# Shaping a minibinder against a VOC family protein

Our target was a VOC family protein from Bacteroidota.

Target sequence: MEIKMVLLPIVTDDFENTVVFYKKITGKDVSLSAAHDGYQLNLVDHFVILGAVDGPEALEIPSLVNAIFVVDDLEAFWKILEKASKRIIIPVNRVSTGIRFIVEQKDGKVIEYLQLNDN

Starting minibinder: MTEEELKEARLDAKEFAGFYKVYKERKKEDDKIARYQLRQVKSLYEANKDNPEFLKTAEEALQ

Folding the sequences together gives this model.
Amino acid sequence: MEIKMVLLPIVTDDFENTVVFYKKITGKDVSLSAAHDGYQLNLVDHFVILGAVDGPEALEIPSLVNAIFVVDDLEAFWKILEKASKRIIIPVNRVSTGIRFIVEQKDGKVIEYLQLNDN
Amino acid sequence: MTEEELKEARLDAKEFAGFYKVYKERKKEDDKIARYQLRQVKSLYEANKDNPEFLKTAEEALQ
């Protein structure tokens, strides 16, 4: 089991301009676009730009997340973190980008563990 | 029911059970985390309430 990437969630009330900004400072294009839970996201380099689609409540949970750990084997991490975490924020569930869970770790960090869709 | 429909019902049931367990831990009406779980629980139940494979799998997962 391996953490393949660490991504930084960037919650914004100005989705379009924030995406333009991160494209400019990184020199990278949008590599993934998705929507679920009433918000949309664009991945630019290591930054996940998140904006509400269904109203500002949609961003309440994403705003708690300190980082996203992209992993190769979500079930392996879940077996550990289900018991080792301080609390579970969102249990294992399917989202448009793959399968994920969100926990508050004993160090106080809120981490989304995400296994991306294979394509 | 097709094999794909059975698989989907089982996945829905496992997610339902997971959301329900978190909701029970955090059931304060004004807690944003609990509200999220409750919305998922209600959505999955309404989509699957007449599906025996869902009900069986959810019952097993909640034991």

Every structure and binding effect here came from computation, not measurement.

## Helix 1 at the R94 loop, and helix 2 away from the target

We began with E15Q, which was predicted to weaken binding severely relative to the starting design, our first reference. On binder helix 1, E15 had rested against target N93 and R94, forming a salt bridge with R94 and a hydrogen bond to its backbone. Glutamine kept the size but removed the charge, and the binder could no longer be placed reliably, so the cause stayed uncertain.

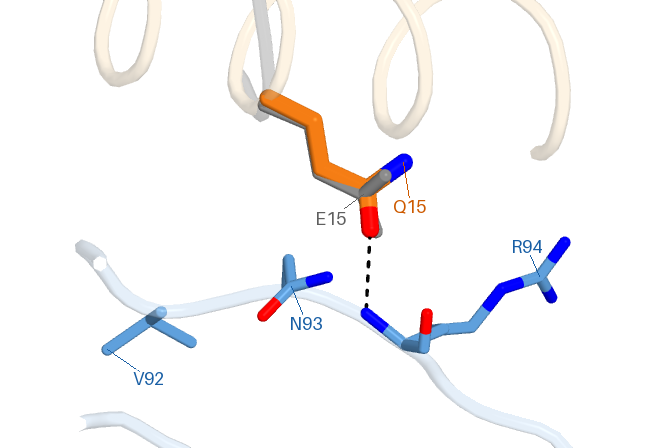
Binder E15Q beside target V92, N93 and R94, with the old side chain gray, the new one orange and target residues blue. The close-ups each come from a single predicted structure, whose polar contacts are dashed; some don't hold up in repeat predictions, and the text doesn't count them.

The next candidate, A47K, was computed to be favorable and became the reference. Neither alanine nor lysine at this helix 2 position made lasting contact with the target, so the contacts did not explain the gain.

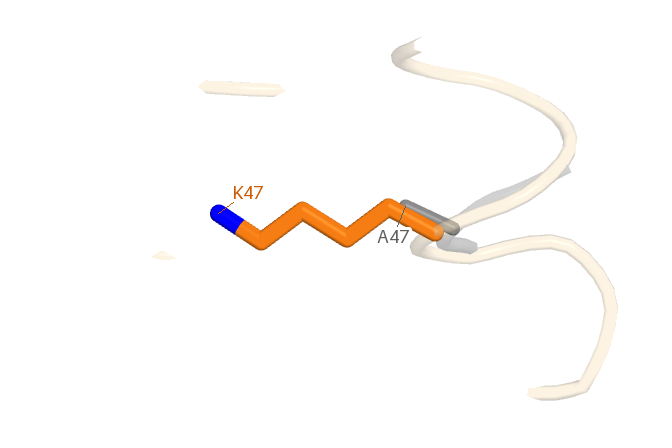
Binder A47K, with no target residue near enough to draw.

E15Y was predicted to weaken binding and was dropped. Tyrosine lay along target V92, N93 and R94, but without glutamate's salt bridge or backbone hydrogen bond. Binder E8 and D12 also lost their salt bridges to R94, and L11 its packing there. The ring apparently made a poor substitute for polar anchoring to this loop.

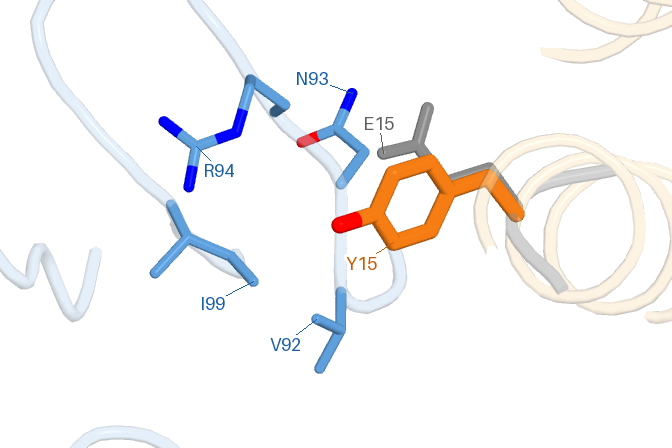
Binder E15Y with target V92, N93, R94 and I99.

## Around target I61 and the R87–I90 strand

On helix 2, Y36R was computed to be unfavorable and was not kept. Binder Y36 had hydrogen-bonded to target D37 and R100 while nestling against D37, I61 and I90. Arginine retained only the I61 contact. Nearby, binder I33 left target L64, and binder R35 lost its salt bridge to target E60. This partly polar, partly greasy site seemed to suit a ring tipped with a hydroxyl.

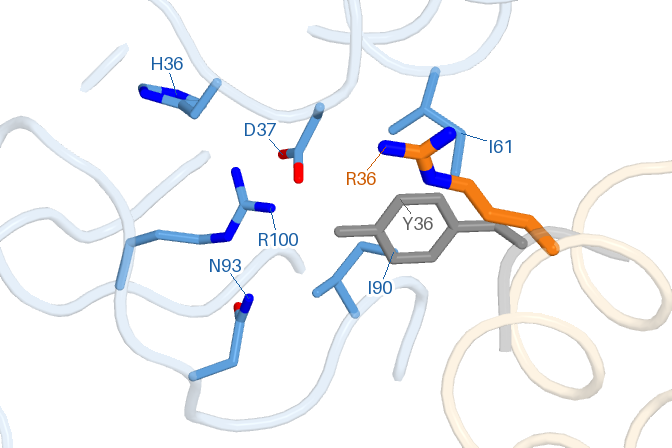
Binder Y36R among target residues including D37, I61, I90 and R100.

Back on helix 1, R26E was predicted to strengthen binding, and it joined A47K in the reference. Binder R26 had pressed against target R87, positive charge beside positive charge. Glutamate only grazed R87 and I88 in this model, so the gain plausibly came more from relieving repulsion than from new packing.

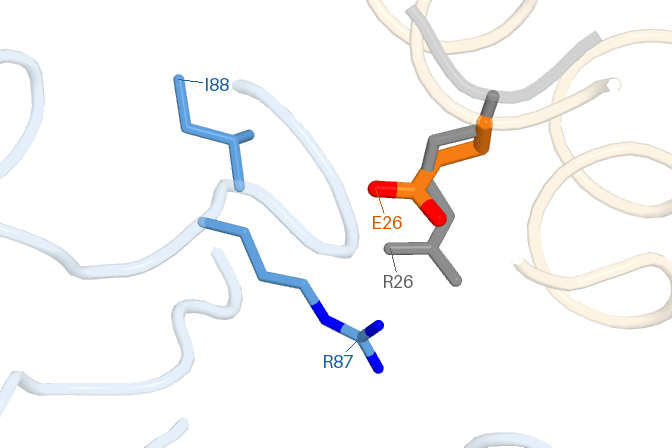
Binder R26E opposite target R87 and I88.

The calculation for Y36V came out unfavorable, and tyrosine stayed. Valine still touched target I61, but lost the contact with I90 and the hydrogen bonds to D37 and R100. A short hydrophobic side chain presumably could not span the site or satisfy its polar edge.

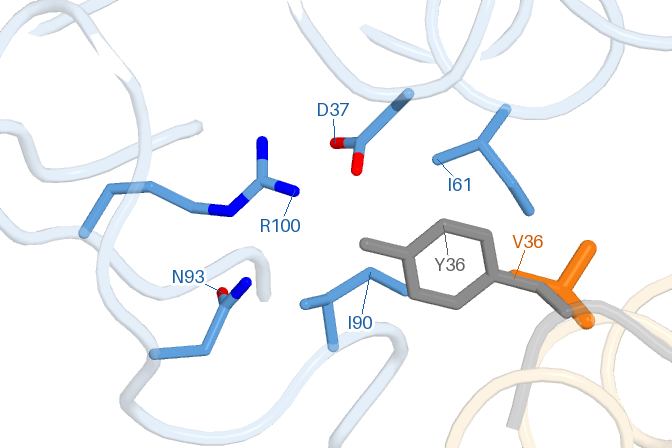
Binder Y36V with target D37, I61, I90, N93 and R100.

V22P left predicted binding about the same and was not adopted. On helix 1, valine had touched target I88 and P91, whereas proline, which tends to distort helices, reached only I88. Binder F19 gained packing against target I90, and binder E26 against target R87. However, binder K28 approached the like-charged R87, binder R35 lost its bridge to target E60, and binder Y36 lost its packing with target D37 and hydrogen bond to R100. These changes may have canceled out.

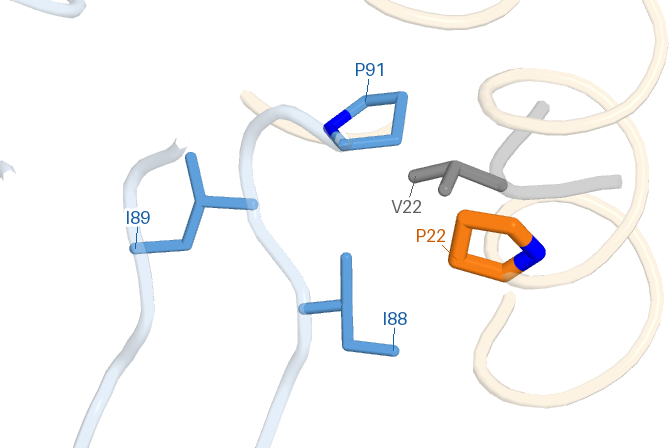
Binder V22P beside target I88, I89 and P91.

Y36R returned, now on the reference carrying E26, and was again predicted to weaken binding. This time arginine formed a salt bridge with target D37 and lay against I61 and I90. But it also sat near the positive target R100, where tyrosine had offered a hydrogen bond, and binder R35 again lost target E60. Pairing with the acid was apparently not enough, and Y36 remained.

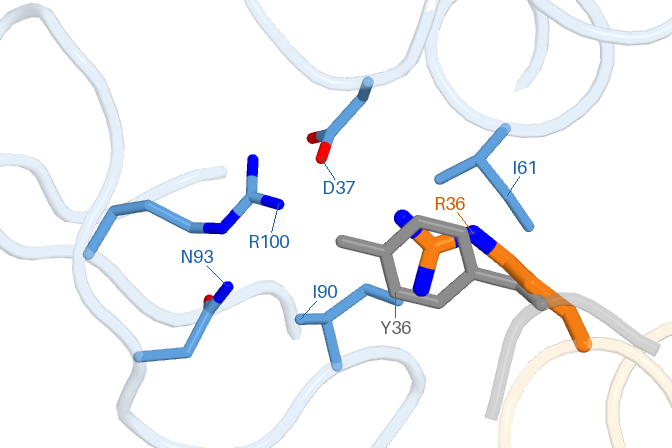
Binder Y36R with target D37, I61, I90, N93 and R100.

One position along helix 2, Q37N was computed to be favorable and was carried into the reference. Both glutamine and asparagine hydrogen-bonded to the backbone of target I89. The shorter amide may have made that bond with less flexibility to give up, though the contacts themselves showed no difference.

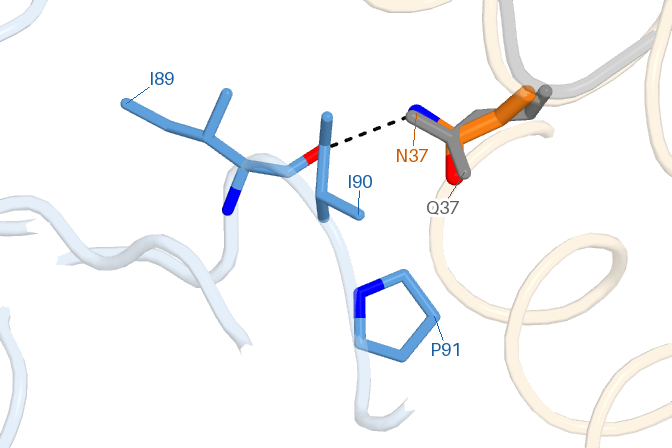
Binder Q37N next to target I89, I90 and P91.

## The R94 loop and the E60 helix

With E15F, predicted binding became far weaker, and the reference held. Glutamate had touched target N93 and engaged both the charge and the backbone of R94. A phenylalanine side chain offered neither polar interaction, and the modeling found no dependable arrangement of the complex.

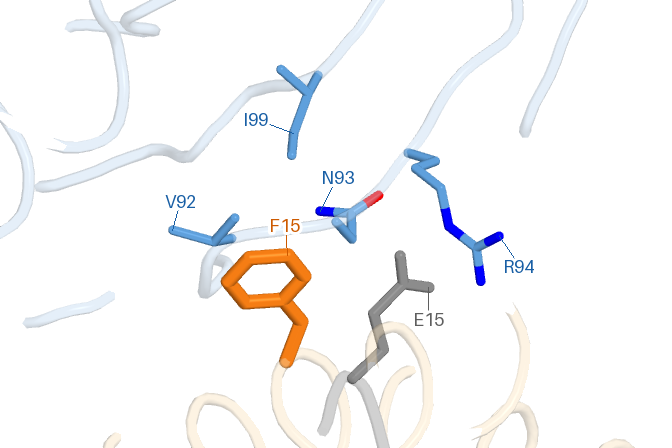
Binder E15F, laid onto the earlier design's pose, with target V92, N93, R94 and I99.

K32F, on helix 2, was computed to be strongly unfavorable and was discarded. Lysine had leaned against target E60; with phenylalanine, the binder's position became uncertain. A flexible, positive side chain probably suited that acidic neighbor better than a rigid hydrophobic ring, although lysine had shown no salt bridge there.

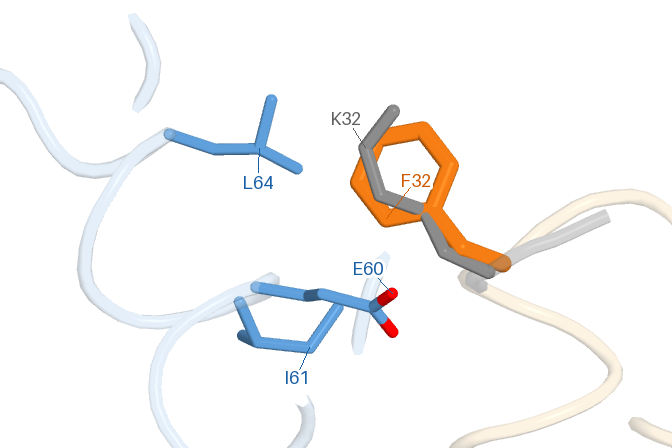
Binder K32F near target E60, I61 and L64.

## Along helix 1 and the edge of the interface

E4A made essentially no difference to predicted binding and was left behind. Near the start of helix 1, neither residue engaged the target steadily, suggesting that this charge was dispensable.

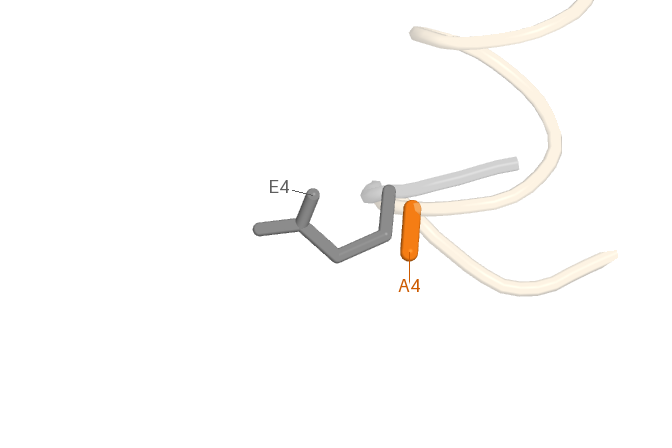
Binder E4A, with no target residue within drawing range.

E26L was computed to be roughly neutral, so glutamate stayed. In the current reference, binder E26 formed a salt bridge with target R87. Leucine gave that up and merely brushed target I88, while binder I33 gained contact with target I61. This supported the idea that removing arginine had mattered more than forming an ion pair.

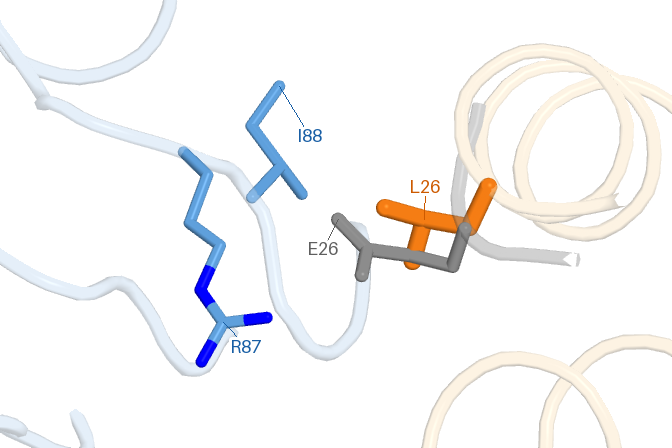
Binder E26L opposite target R87 and I88.

For K14R, the prediction hardly moved, and neither did the reference. The substitution preserved a positive charge at a helix 1 position where neither side chain had a persistent target partner.

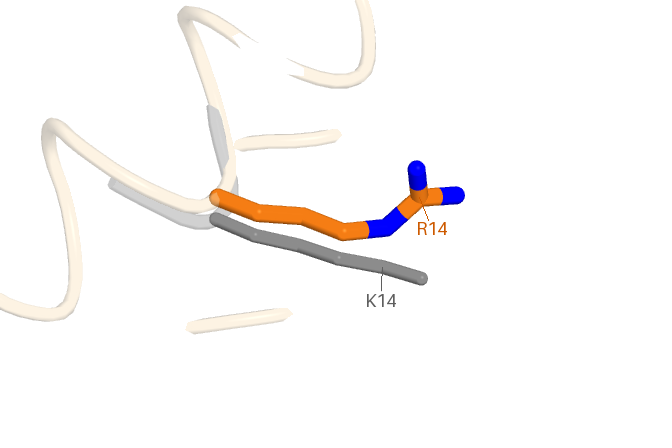
Binder K14R, with no target residue close enough to show.

G18W was also predicted to leave binding about level and was not retained. Glycine had only skimmed target P91, whereas tryptophan reached from helix 1 across target W78, E82, I88 and P91. There was evidently room for a large ring, but the contacts did not reveal why the added packing brought no gain.

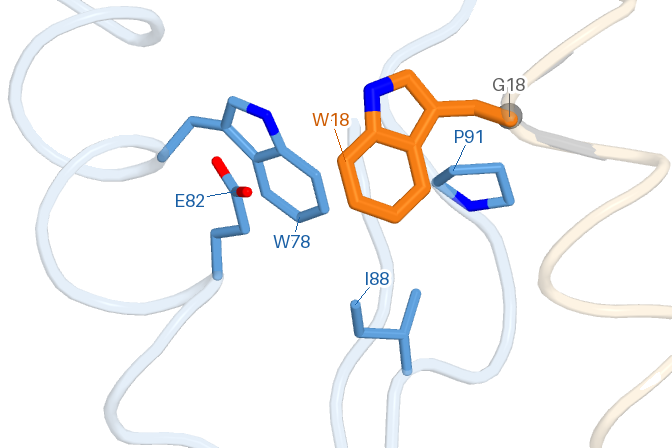
Binder G18W with target W78, E82, I88 and P91.

## The loops bearing target R94 and D37

E15W was predicted to weaken binding sharply and was set aside. Tryptophan replaced the carboxylate that had held target R94 with a bulky ring, and no trustworthy pose emerged. Like tyrosine and phenylalanine, it seemed ill suited to this spot on the loop.

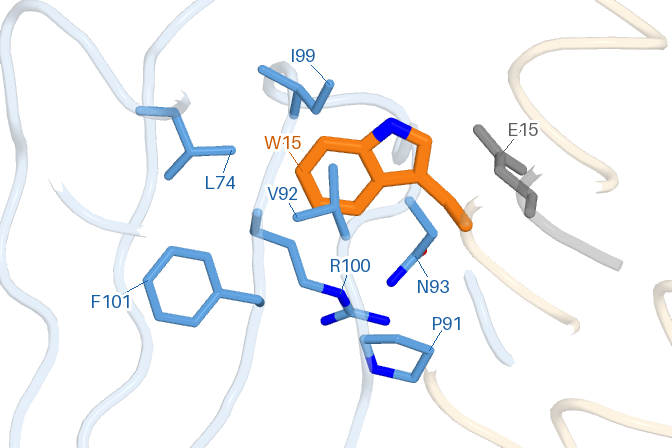
Binder E15W, laid onto the earlier design's pose, with target residues including P91, V92, N93 and I99.

E15S came out about even in computed binding, leaving the reference unchanged. Serine kept the contact with target N93 and hydrogen-bonded to the backbone of V92 instead of R94. Binder E8, L11 and D12 all let go of R94, and L11 found target I99. So the salt bridges were not indispensable. Glutamate and serine shared a hydrogen bond to the loop's backbone, which may have been what counted, though why glutamine could not serve remained unexplained.

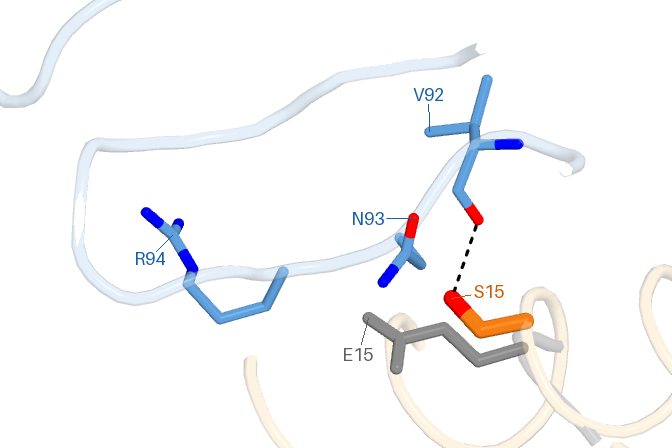
Binder E15S beside target V92, N93 and R94.

A helical turn away, L11Y had little predicted effect and was not taken forward. Leucine and tyrosine both lay against target R94, suggesting that either an aliphatic or an aromatic surface could support that arginine.

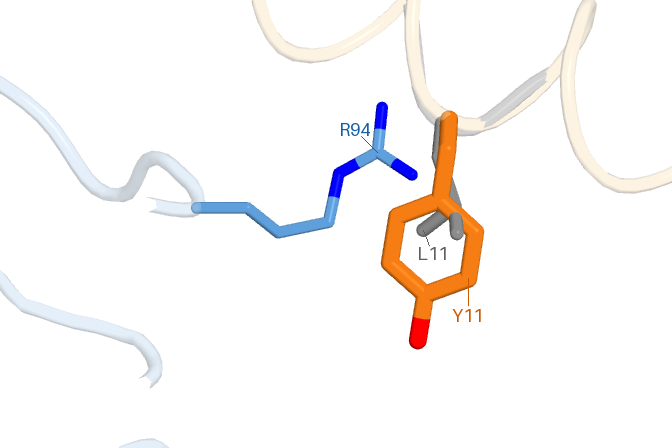
Binder L11Y against target R94.

Y36M was computed to be highly unfavorable and was rejected. Tyrosine's contacts with target D37, I61, I90 and R100 vanished as the binder shifted, and binder I33 lost target L64. Methionine instead met target E75, W78 and V92, with a backbone hydrogen bond to W78. As with arginine and valine, losing the ring and its hydroxyl appeared to loosen helix 2's hold.

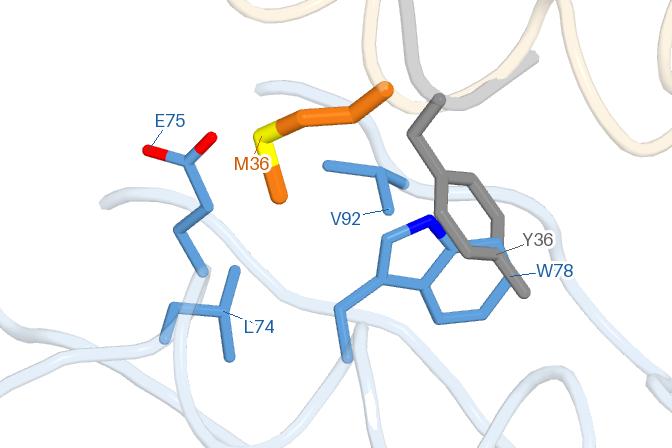
Binder Y36M, with the old binder laid onto the new pose, near target L74, E75, W78 and V92.

## The interface as a whole

The best design carried R26E/Q37N/A47K. It was predicted to bind far better than the start, with a confidently modeled interface.

Final sequence: MTEEELKEARLDAKEFAGFYKVYKEEKKEDDKIARYNLRQVKSLYEKNKDNPEFLKTAEEALQ

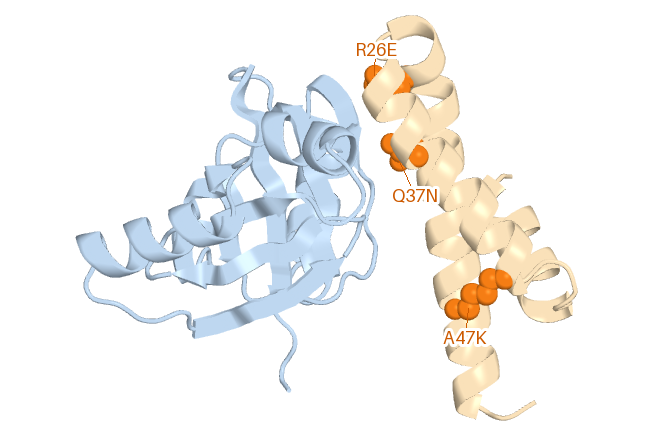
The final complex, with the target pale blue, the binder pale orange and side chains that differ from the start as orange spheres.

So what did this target want? On binder helix 1, the predictions favored a residue at 15 that hydrogen-bonded to the target loop's backbone: glutamate, supported by E8, L11 and D12 around target R94, or about equally serine. Binder F19 and V22 supplied hydrophobic packing around target P91. Opposite target R87, position 26 was well served by glutamate or neutral leucine.

On helix 2, they favored tyrosine at 36, combining packing against target I61 and I90 with hydrogen bonds to D37 and R100, and asparagine at 37 for the target I89 backbone. Binder K32 and R35 faced target E60, while binder I33 covered target L64 and I89. Lysine at 47 helped for reasons unseen.

The predictions argued against glutamine or aromatics at binder position 15, arginine at 26, phenylalanine at 32, and arginine, valine or methionine at 36. Extra contact alone, as with tryptophan at 18, did not improve predicted binding.